# Side-chain edits in a minibinder against a bacterial four-helix bundle protein

The target was a bacterial four-helix bundle protein with the sequence: MVRQPQHFPLWRDANRLLLAIEQAMRDFPRYHKYTLGTDLRRQAMAICQLVRRAAPRGDDQVARVTQLVEAVDDLKLQIQLGKELQAFQSFKHFQAISELVVAVGKQSGGWRTLVPGLACPV

The starting design was a 91-residue minibinder: MNRALKALLRYYRYIADSEEEAERKFKEGVKRSVRLLKEVRAAPPGSPERKAALEKFYYEAGNGAFLVFKYLEELGYSLEEIIRIFREGEQ

In silico complex, binder last:
């Protein structure tokens, strides 16, 4: 079904979030770049994979979408830590990342509500 | 209203900041989906035009409508049946 992830709108938004984080790493202070910065990149990458892995229908889809929701919540906390540490040098980069992670979170949570509604015959 | 459309409305209620916004986004999303899917229907099966129209739907429909469409497609609904289902939400 969703074998081409670029067709999936949530995948595209998760990928945009990853790319926005990559852009912010270019001026991340060296002290934070290879610690928090590495964690941010790894979490965003994991979110992209969780979106792909949750797409197939099945008995475990609600659980897989829930894992995605939790991973996005974790990334929000890491982004907030980066703000508190003043690691984001560009307000525009931080704002873009914040808007994208909120959007991905809302879409993931909405997906979680949608899966049970589609589980029964229409 | 079709069960899939009820689920789509629940999706928008989760995302939106108010019931008014949820209903507005639902109506806009359904109208947009009908318009885009009619363009798919107008293209010959298997043609490059149909592929392009379907990709436009994937890129413009939004996450909720995409998921509802893929669910119905996987259950074996025809494009015409899917369009009729979405039209139920236009009132």
């Amino acid at each position: 079904m969703v074998r081409q992830p670029q067709h999936f709108p949530l995948w595209r938004d998760a990928n945009r979030l990853l790319l926005a984080i990559e852009q912010a790493m270019r001026d991340f202070p060296r002290y934070h770049k290879y610690t928090l910065g590495t964690d941010l990149r790894r979490q965003a990458m994991a979110i992209c994979q969780l979106v792909r892995r949750a797409a197939p229908r099945g008995d475990d889809q609600v659980a897989r979408v829930t894992q995605l929701v939790e991973a996005v919540d974790d990334l929000k906390l890491q982004i907030q830590l980066g703000k508190e540490l003043q690691a984001f040098q560009s307000f525009k980069h931080f704002q873009a990342i914040s808007e994208l992670v909120v959007a991905v979170g809302k879409q993931s949570g909405g997906w979680r509500t949608l899966v049970p509604g589609l589980a029964c015959p229409v | 209203m079709n069960r899939a459309l009820k689920a789509l409305l629940r999706y928008y209620r989760y995302i939106a900041d108010s019931e008014e916004e949820a209903e507005r986004k639902f109506k806009e999303g359904v109208k947009r989906s009908v318009r885009l899917l009619k363009e798919v229907r107008a293209a010959p099966p298997g043609s490059p035009e149909r592929k392009a129209a379907l990709e436009k739907f994937y890129y413009e429909a939004g996450n909720g409508a995409f998921l509802v469409f893929k669910y119905l497609e996987e259950l074996g609904y025809s494009l015409e049946e899917i369009i009729r289902i979405f039209r139920e939400g236009e009132q």

The site combined the target's N-terminal segment, from Met1 to Arg12, with Arg57 in a loop and a largely helical stretch from Lys106 to Leu118. Binder helix 1 lay along that stretch, helix 3 met the N-terminal segment, and helix 4 reached all three regions.

All structures and binding effects described here were computed, and none was measured. Each candidate was made from and compared with the reference, the best design up to that point.

## Ala4→Met/Tyr58→Leu

These edits made predicted binding much weaker. In binder helix 3, Tyr58 had rested against target His7 and hydrogen-bonded through its backbone to Arg12. Neither Leu58 nor Met4, in helix 1, held a steady contact. The binder shifted and helix 1 lost contacts with target Gly117 and Leu118, so the starting design remained the reference.

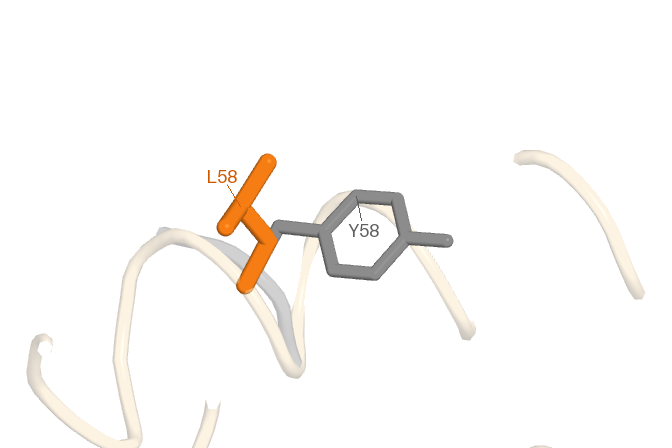
Tyr58→Leu, with the old binder laid onto the new pose, the old side chain gray and the new orange; target residues, blue in close-ups, are too distant to appear. In every panel, a dashed line is a polar contact in that particular model; some don't hold up in repeat predictions, and the text doesn't count them.

## Asn63→Asp/Phe66→Trp/Lys70→Glu

Relative to the reference, predicted binding improved with these helix 4 edits. Asp63 kept the hydrogen bond to the target's Leu10 backbone, left Gln107 for Pro9, Leu10 and Trp111, and hydrogen-bonded to Trp111. The larger ring of Trp66 retained target Phe8 while exchanging Val2, His7 and Pro9 for Pro5, Ala55 and Trp111. Position 70 moved from target Met1 to Arg57, whose positive charge plausibly suited glutamate. No single edit could be credited, and all three entered the new reference.

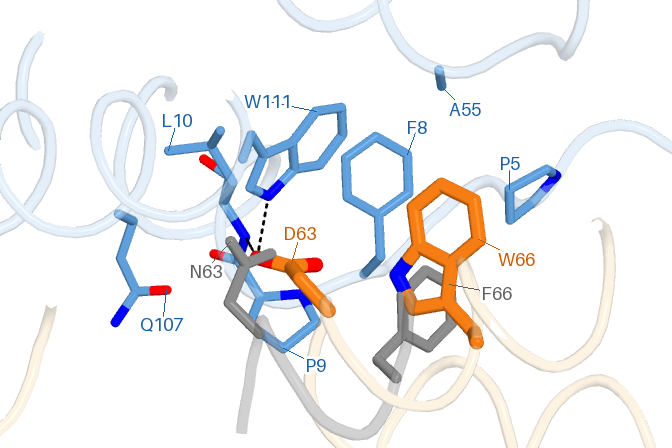
Phe66→Trp and Asn63→Asp among target Pro5, Phe8, Pro9, Leu10, Ala55, Gln107 and Trp111.

## Arg10→Ile/Tyr59→Phe/Glu70→Ser

This candidate's modelled grip loosened greatly, and no reliable pose emerged. In the reference, binder Tyr59 had met target His7 and Arg12, Glu70 had met Arg57, and Arg10 had only grazed Thr113 and Gly117. Losing a negative charge near target Arg57 may have contributed, but the cause remained unresolved.

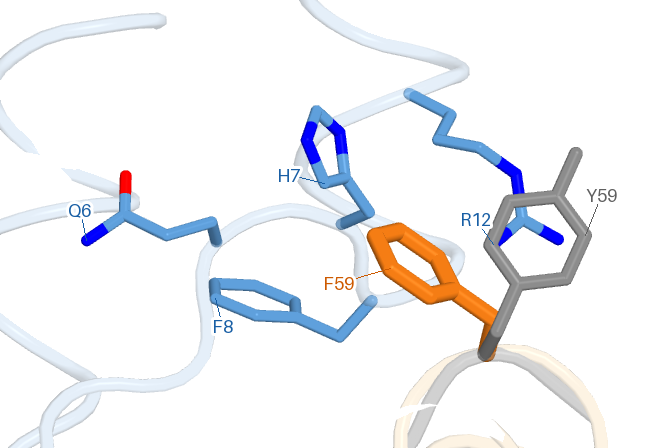
Tyr59→Phe laid onto the earlier design's pose, beside target Gln6, His7, Phe8 and Arg12.

## Tyr11→Phe/Asp17→Ser/Gly64→Thr

Taken together, these edits appeared to disfavor binding strongly in the prediction. Without its hydroxyl, binder residue 11 lost a hydrogen bond to target Gln107, and it kept Gly110 but not Leu114. Ser17, in a binder loop, could not sustain the salt bridge to target Lys106. Thr64 gained packing against target Leu114, apparently too little to compensate.

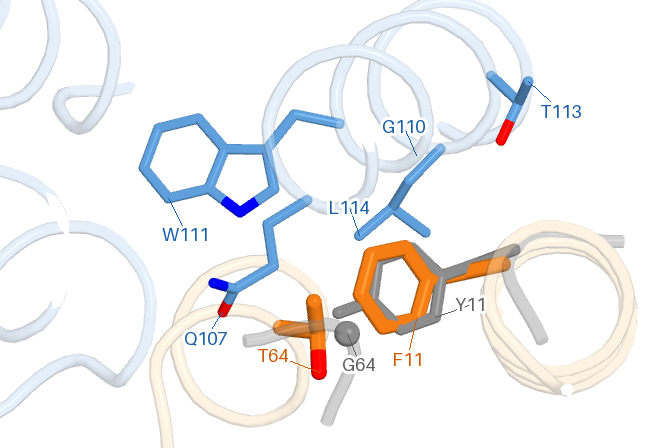
Tyr11→Phe and Gly64→Thr with target Gln107, Gly110, Trp111, Thr113 and Leu114.

## Tyr58→Ile/Glu73→Phe

Bearing these edits, the binder was predicted to bind far less strongly. Its Tyr58 had leaned on target Pro5, whereas the shorter, branched isoleucine merely brushed His7 and Phe8. Binder position 73 had no steady partner before or after. Trp66 also lost target Trp111, suggesting a disturbance that spread beyond the edited sites.

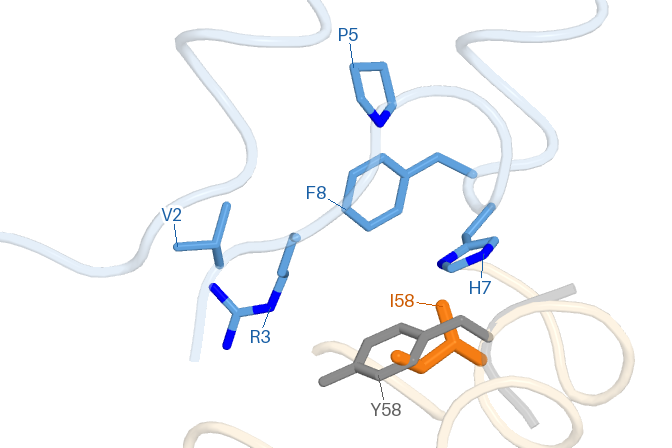
Tyr58→Ile near target Val2, Arg3, Pro5, His7 and Phe8.

## Tyr59→Gly/Glu70→Lys/Tyr71→Ser

This combination made computed binding much weaker. Binder Gly59 scarcely reached target His7 and Arg12, and Lys70 lost contact with target Arg57, possibly through charge repulsion. Ser71 still touched target Leu118 and hydrogen-bonded to Arg57, but lacked the ring that had covered both.

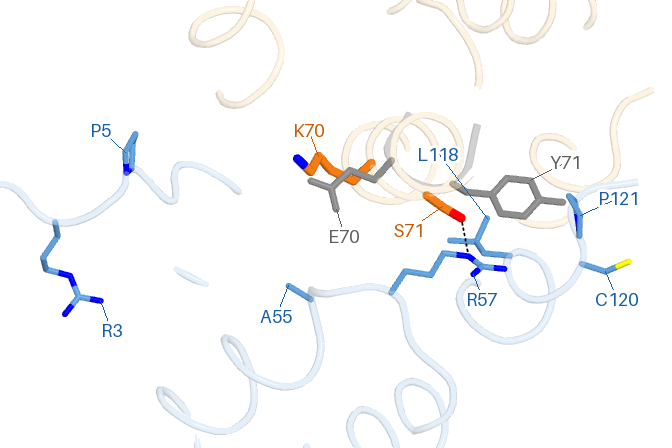
Tyr71→Ser and Glu70→Lys with target residues including Ala55, Arg57 and Leu118.

## Tyr58→Arg/Asp63→Pro

Against the reference, predicted binding deteriorated sharply, and the binder could not be placed with confidence. Proline lacked the carboxylate of Asp63, which had hydrogen-bonded to target Leu10 and Trp111, and may have distorted helix 4. Arg58 also replaced the ring beside target Pro5 with a charged chain.

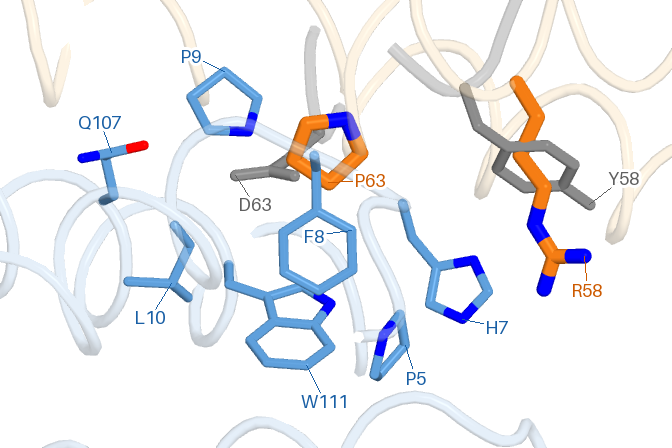
Asp63→Pro and Tyr58→Arg with target residues including Pro5, Pro9, Leu10 and Trp111.

## Leu67→Gly/Leu75→Glu

The predicted hold on the target slackened severely, leaving no dependable pose. In binder helix 4, Leu67 had nestled against target Trp111 and Leu114, while Leu75 had no stable partner. Gly67 seemed the likelier cause, since glycine removes hydrophobic surface and tends to destabilize helices.

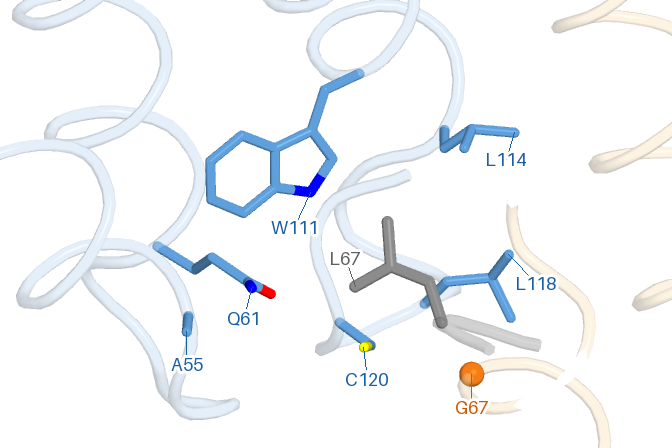
Leu67→Gly with target residues including Trp111, Leu114 and Leu118.

## Tyr59→Lys/Leu67→Asn

As a pair, these edits were computed to disfavor binding heavily, and the pose was uncertain. Binder Asn67 offered a polar amide to target Trp111 and Leu114, and Lys59 put a positive charge where tyrosine had met target Arg12. Either mismatch could have mattered.

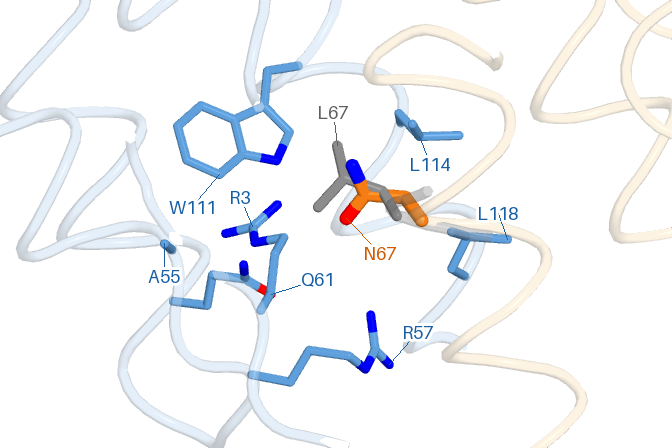
Leu67→Asn with target residues including Gln61, Trp111 and Leu114.

## Leu67→Tyr/Tyr71→His/Glu73→Trp

With these edits, the binder was expected to bind much less strongly. Its Tyr67 kept leucine's partners, reached target Val115 and Leu118, and hydrogen-bonded to Arg57 and Gln61. However, binder His71 lost target Arg57, Trp73 only skimmed target Met1, and Asp63 separated from target Trp111. The bulkier residue 67 may have gained contacts at its neighbors' expense.

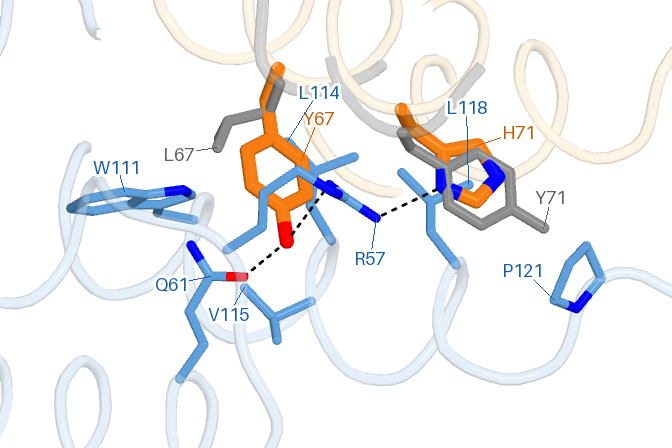
Leu67→Tyr and Tyr71→His with target residues including Arg57, Gln61, Trp111 and Leu118.

## Tyr59→Lys/Tyr71→Leu

These edits made modelled binding far weaker, with no trustworthy arrangement of the complex. Leucine kept binder position 71 hydrophobic but perhaps could not span target Arg57 and Leu118 as tyrosine had. The accompanying lysine, potentially repelled by target Arg12, confounded that reading.

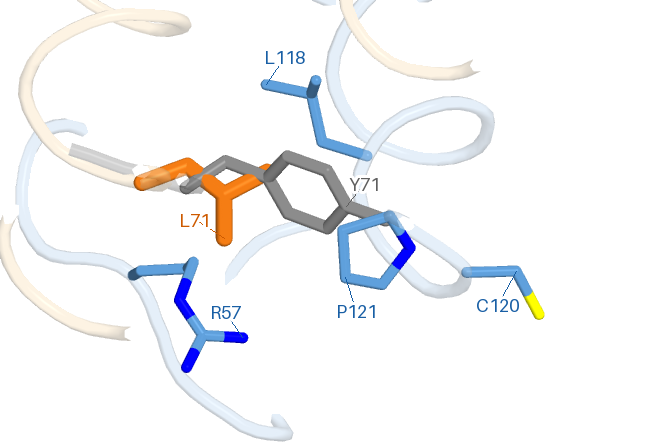
Tyr71→Leu beside target Arg57, Leu118, Cys120 and Pro121.

## Tyr59→Asn/Asp63→Trp/Glu74→Leu

Compared with the reference, computed binding fell steeply, and no convincing pose was found. Tryptophan may have been too large for the space that binder Asp63 occupied beside target Pro9, Leu10 and Trp111. Leu74 also removed the charge needed for a salt bridge with target Arg57, and Asn59 removed a ring beside target His7.

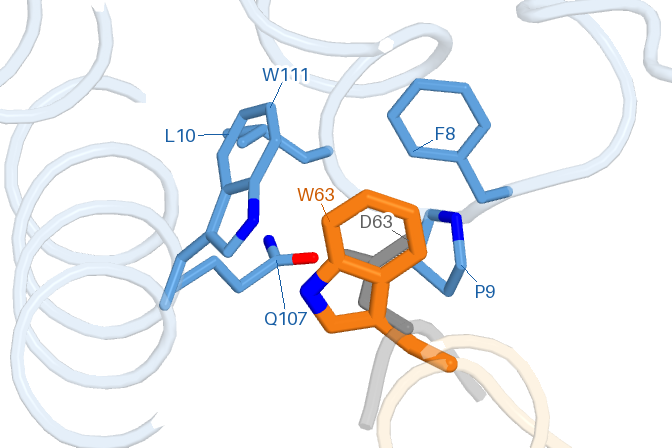
Asp63→Trp among target Phe8, Pro9, Leu10, Gln107 and Trp111.

## Asp63→Asn/Tyr71→Gln

The candidate's predicted grip loosened markedly. Restored to asparagine, binder residue 63 touched only target Gln107 and lost its hydrogen bonds to Leu10 and Trp111. Gln71 retained target Arg57 and Leu118 and added a hydrogen bond to the Leu114 backbone. This suggested a preference for aspartate at 63, although losing the ring at 71 could also have been costly.

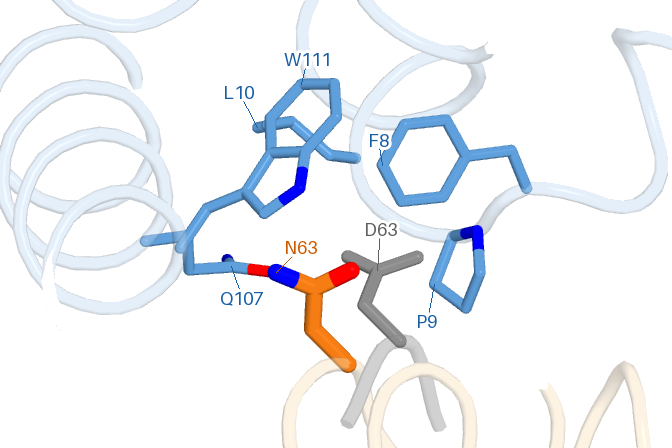
Asp63→Asn with target Phe8, Pro9, Leu10, Gln107 and Trp111.

## Tyr59→Leu/Leu75→Gln

Considered jointly, these edits appeared to favor binding in the prediction. Binder Leu59 kept target His7 and gained Phe8, giving up the packing and backbone hydrogen bond with Arg12. Gln75 only just reached target Pro121. Leucine may have fitted the aromatic pair better, and glutamine may have suited the interface's edge, but their effects were not separated. Both were carried into the new reference.

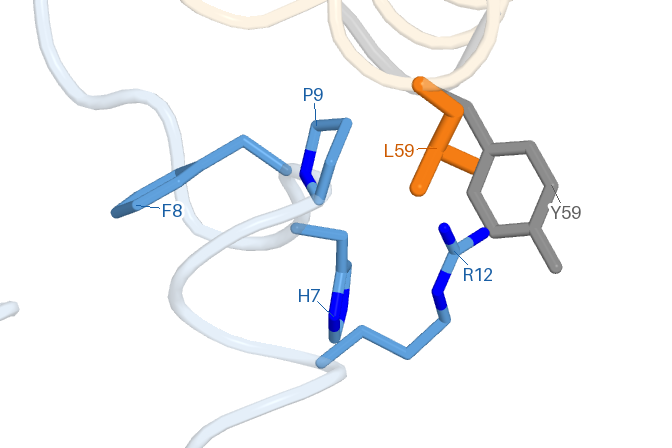
Tyr59→Leu beside target His7, Phe8, Pro9 and Arg12.

## Leu8→Val/Asp17→Tyr

Carrying this pair, the binder was modelled as binding far less strongly. Its Val8 lost a marginal contact with target Leu114, and Tyr17 replaced the salt bridge to target Lys106 with packing alone. As with the earlier serine at 17, the result was consistent with a useful charge pair there.

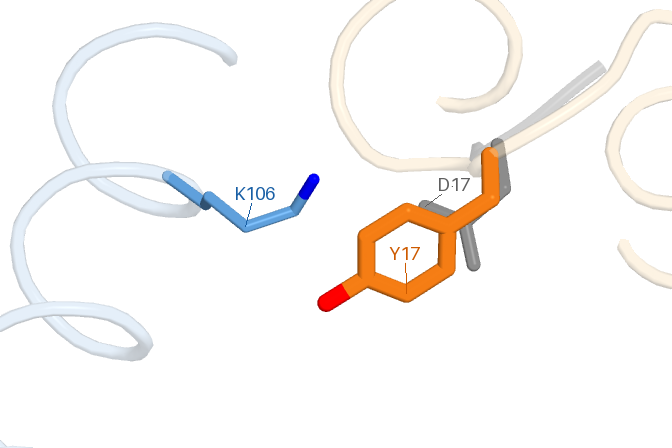
Asp17→Tyr next to target Lys106.

## Trp66→Met/Leu67→Phe/Tyr71→Met

These helix 4 edits made expected binding much weaker and left the pose undetermined. Binder Trp66 had contacted target Phe8, Ala55 and Trp111, with Leu67 and Tyr71 extending the packing across target Leu114 and Leu118. All the replacements were nonpolar, suggesting that shape mattered as well as hydrophobicity.

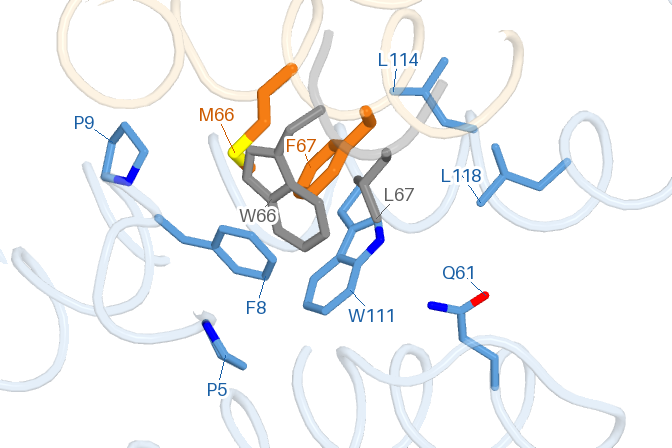
Leu67→Phe and Trp66→Met with target residues including Phe8, Trp111, Leu114 and Leu118.

## Tyr14→Gln/Glu73→Tyr

Relative to the reference, modelled binding deteriorated greatly. In binder helix 1, Gln14 kept target Gly109, Gly110 and Thr113 but lost Lys106, while Tyr73 gave up a faint contact with target Met1. A flat ring at 14 may cover the target's glycines better, though these modest contact changes did not fully explain the drop.

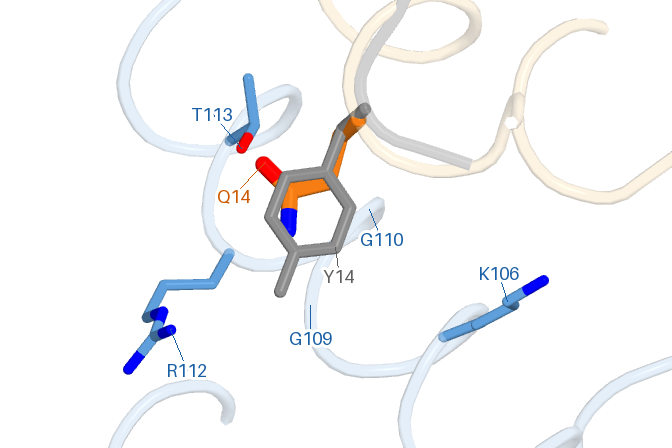
Tyr14→Gln with target Lys106, Gly109, Gly110, Arg112 and Thr113.

## Gly64→Ile/Tyr71→Asn

The computed grip weakened drastically, and no credible placement remained. Binder Gly64 had lain just within reach of target Leu114, so isoleucine, like threonine before it, may have crowded the site. Asn71 simultaneously removed the ring against target Arg57 and Leu118.

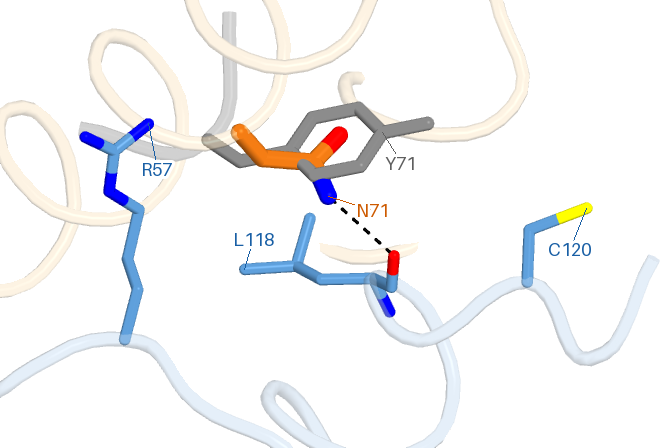
Tyr71→Asn near target Arg57, Leu118 and Cys120.

## The resulting design and the target's preferences

The best design overall carried Tyr59→Leu/Asn63→Asp/Phe66→Trp/Lys70→Glu/Leu75→Gln. Its interface was modelled with confidence, and it was predicted to bind more strongly than the starting design.

Its sequence was: MNRALKALLRYYRYIADSEEEAERKFKEGVKRSVRLLKEVRAAPPGSPERKAALEKFYLEAGDGAWLVFEYLEEQGYSLEEIIRIFREGEQ

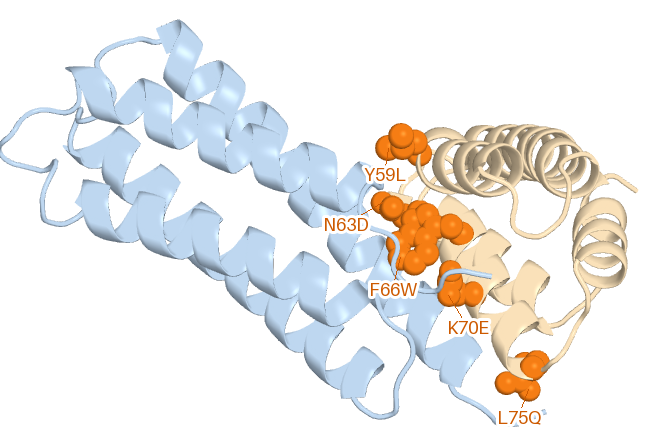
The whole final complex, with the target pale blue, the binder pale orange and side chains that differ from the start as orange spheres.

Because edits always came in groups, preferences at single positions remained inferences. On binder helix 4, the predictions favored a small hydrogen-bond acceptor, Asp63, at the target's Leu10 backbone, with the broad Trp66 and aliphatic Leu67 around target Trp111. They also favored aromatic Tyr71 across target Arg57 and Leu118, and acidic Glu70 and Glu74 beside that arginine.

On helix 3, the favored pairing was Tyr58 against target Pro5 and nonpolar Leu59 against target His7 and Phe8. On helix 1 and its adjoining loop, it was Tyr11 and Tyr14 over the surface around target Gly110, with Ile15 and acidic Asp17 meeting target Lys106.

The predictions disfavored candidates that removed these acids or rings, enlarged binder Gly64, or gave position 67 a glycine, polar or aromatic residue. Added contacts did not by themselves improve predicted binding, which seemed to depend on preserving the close fit around target Trp111 and complementary charges at Arg57 and Lys106.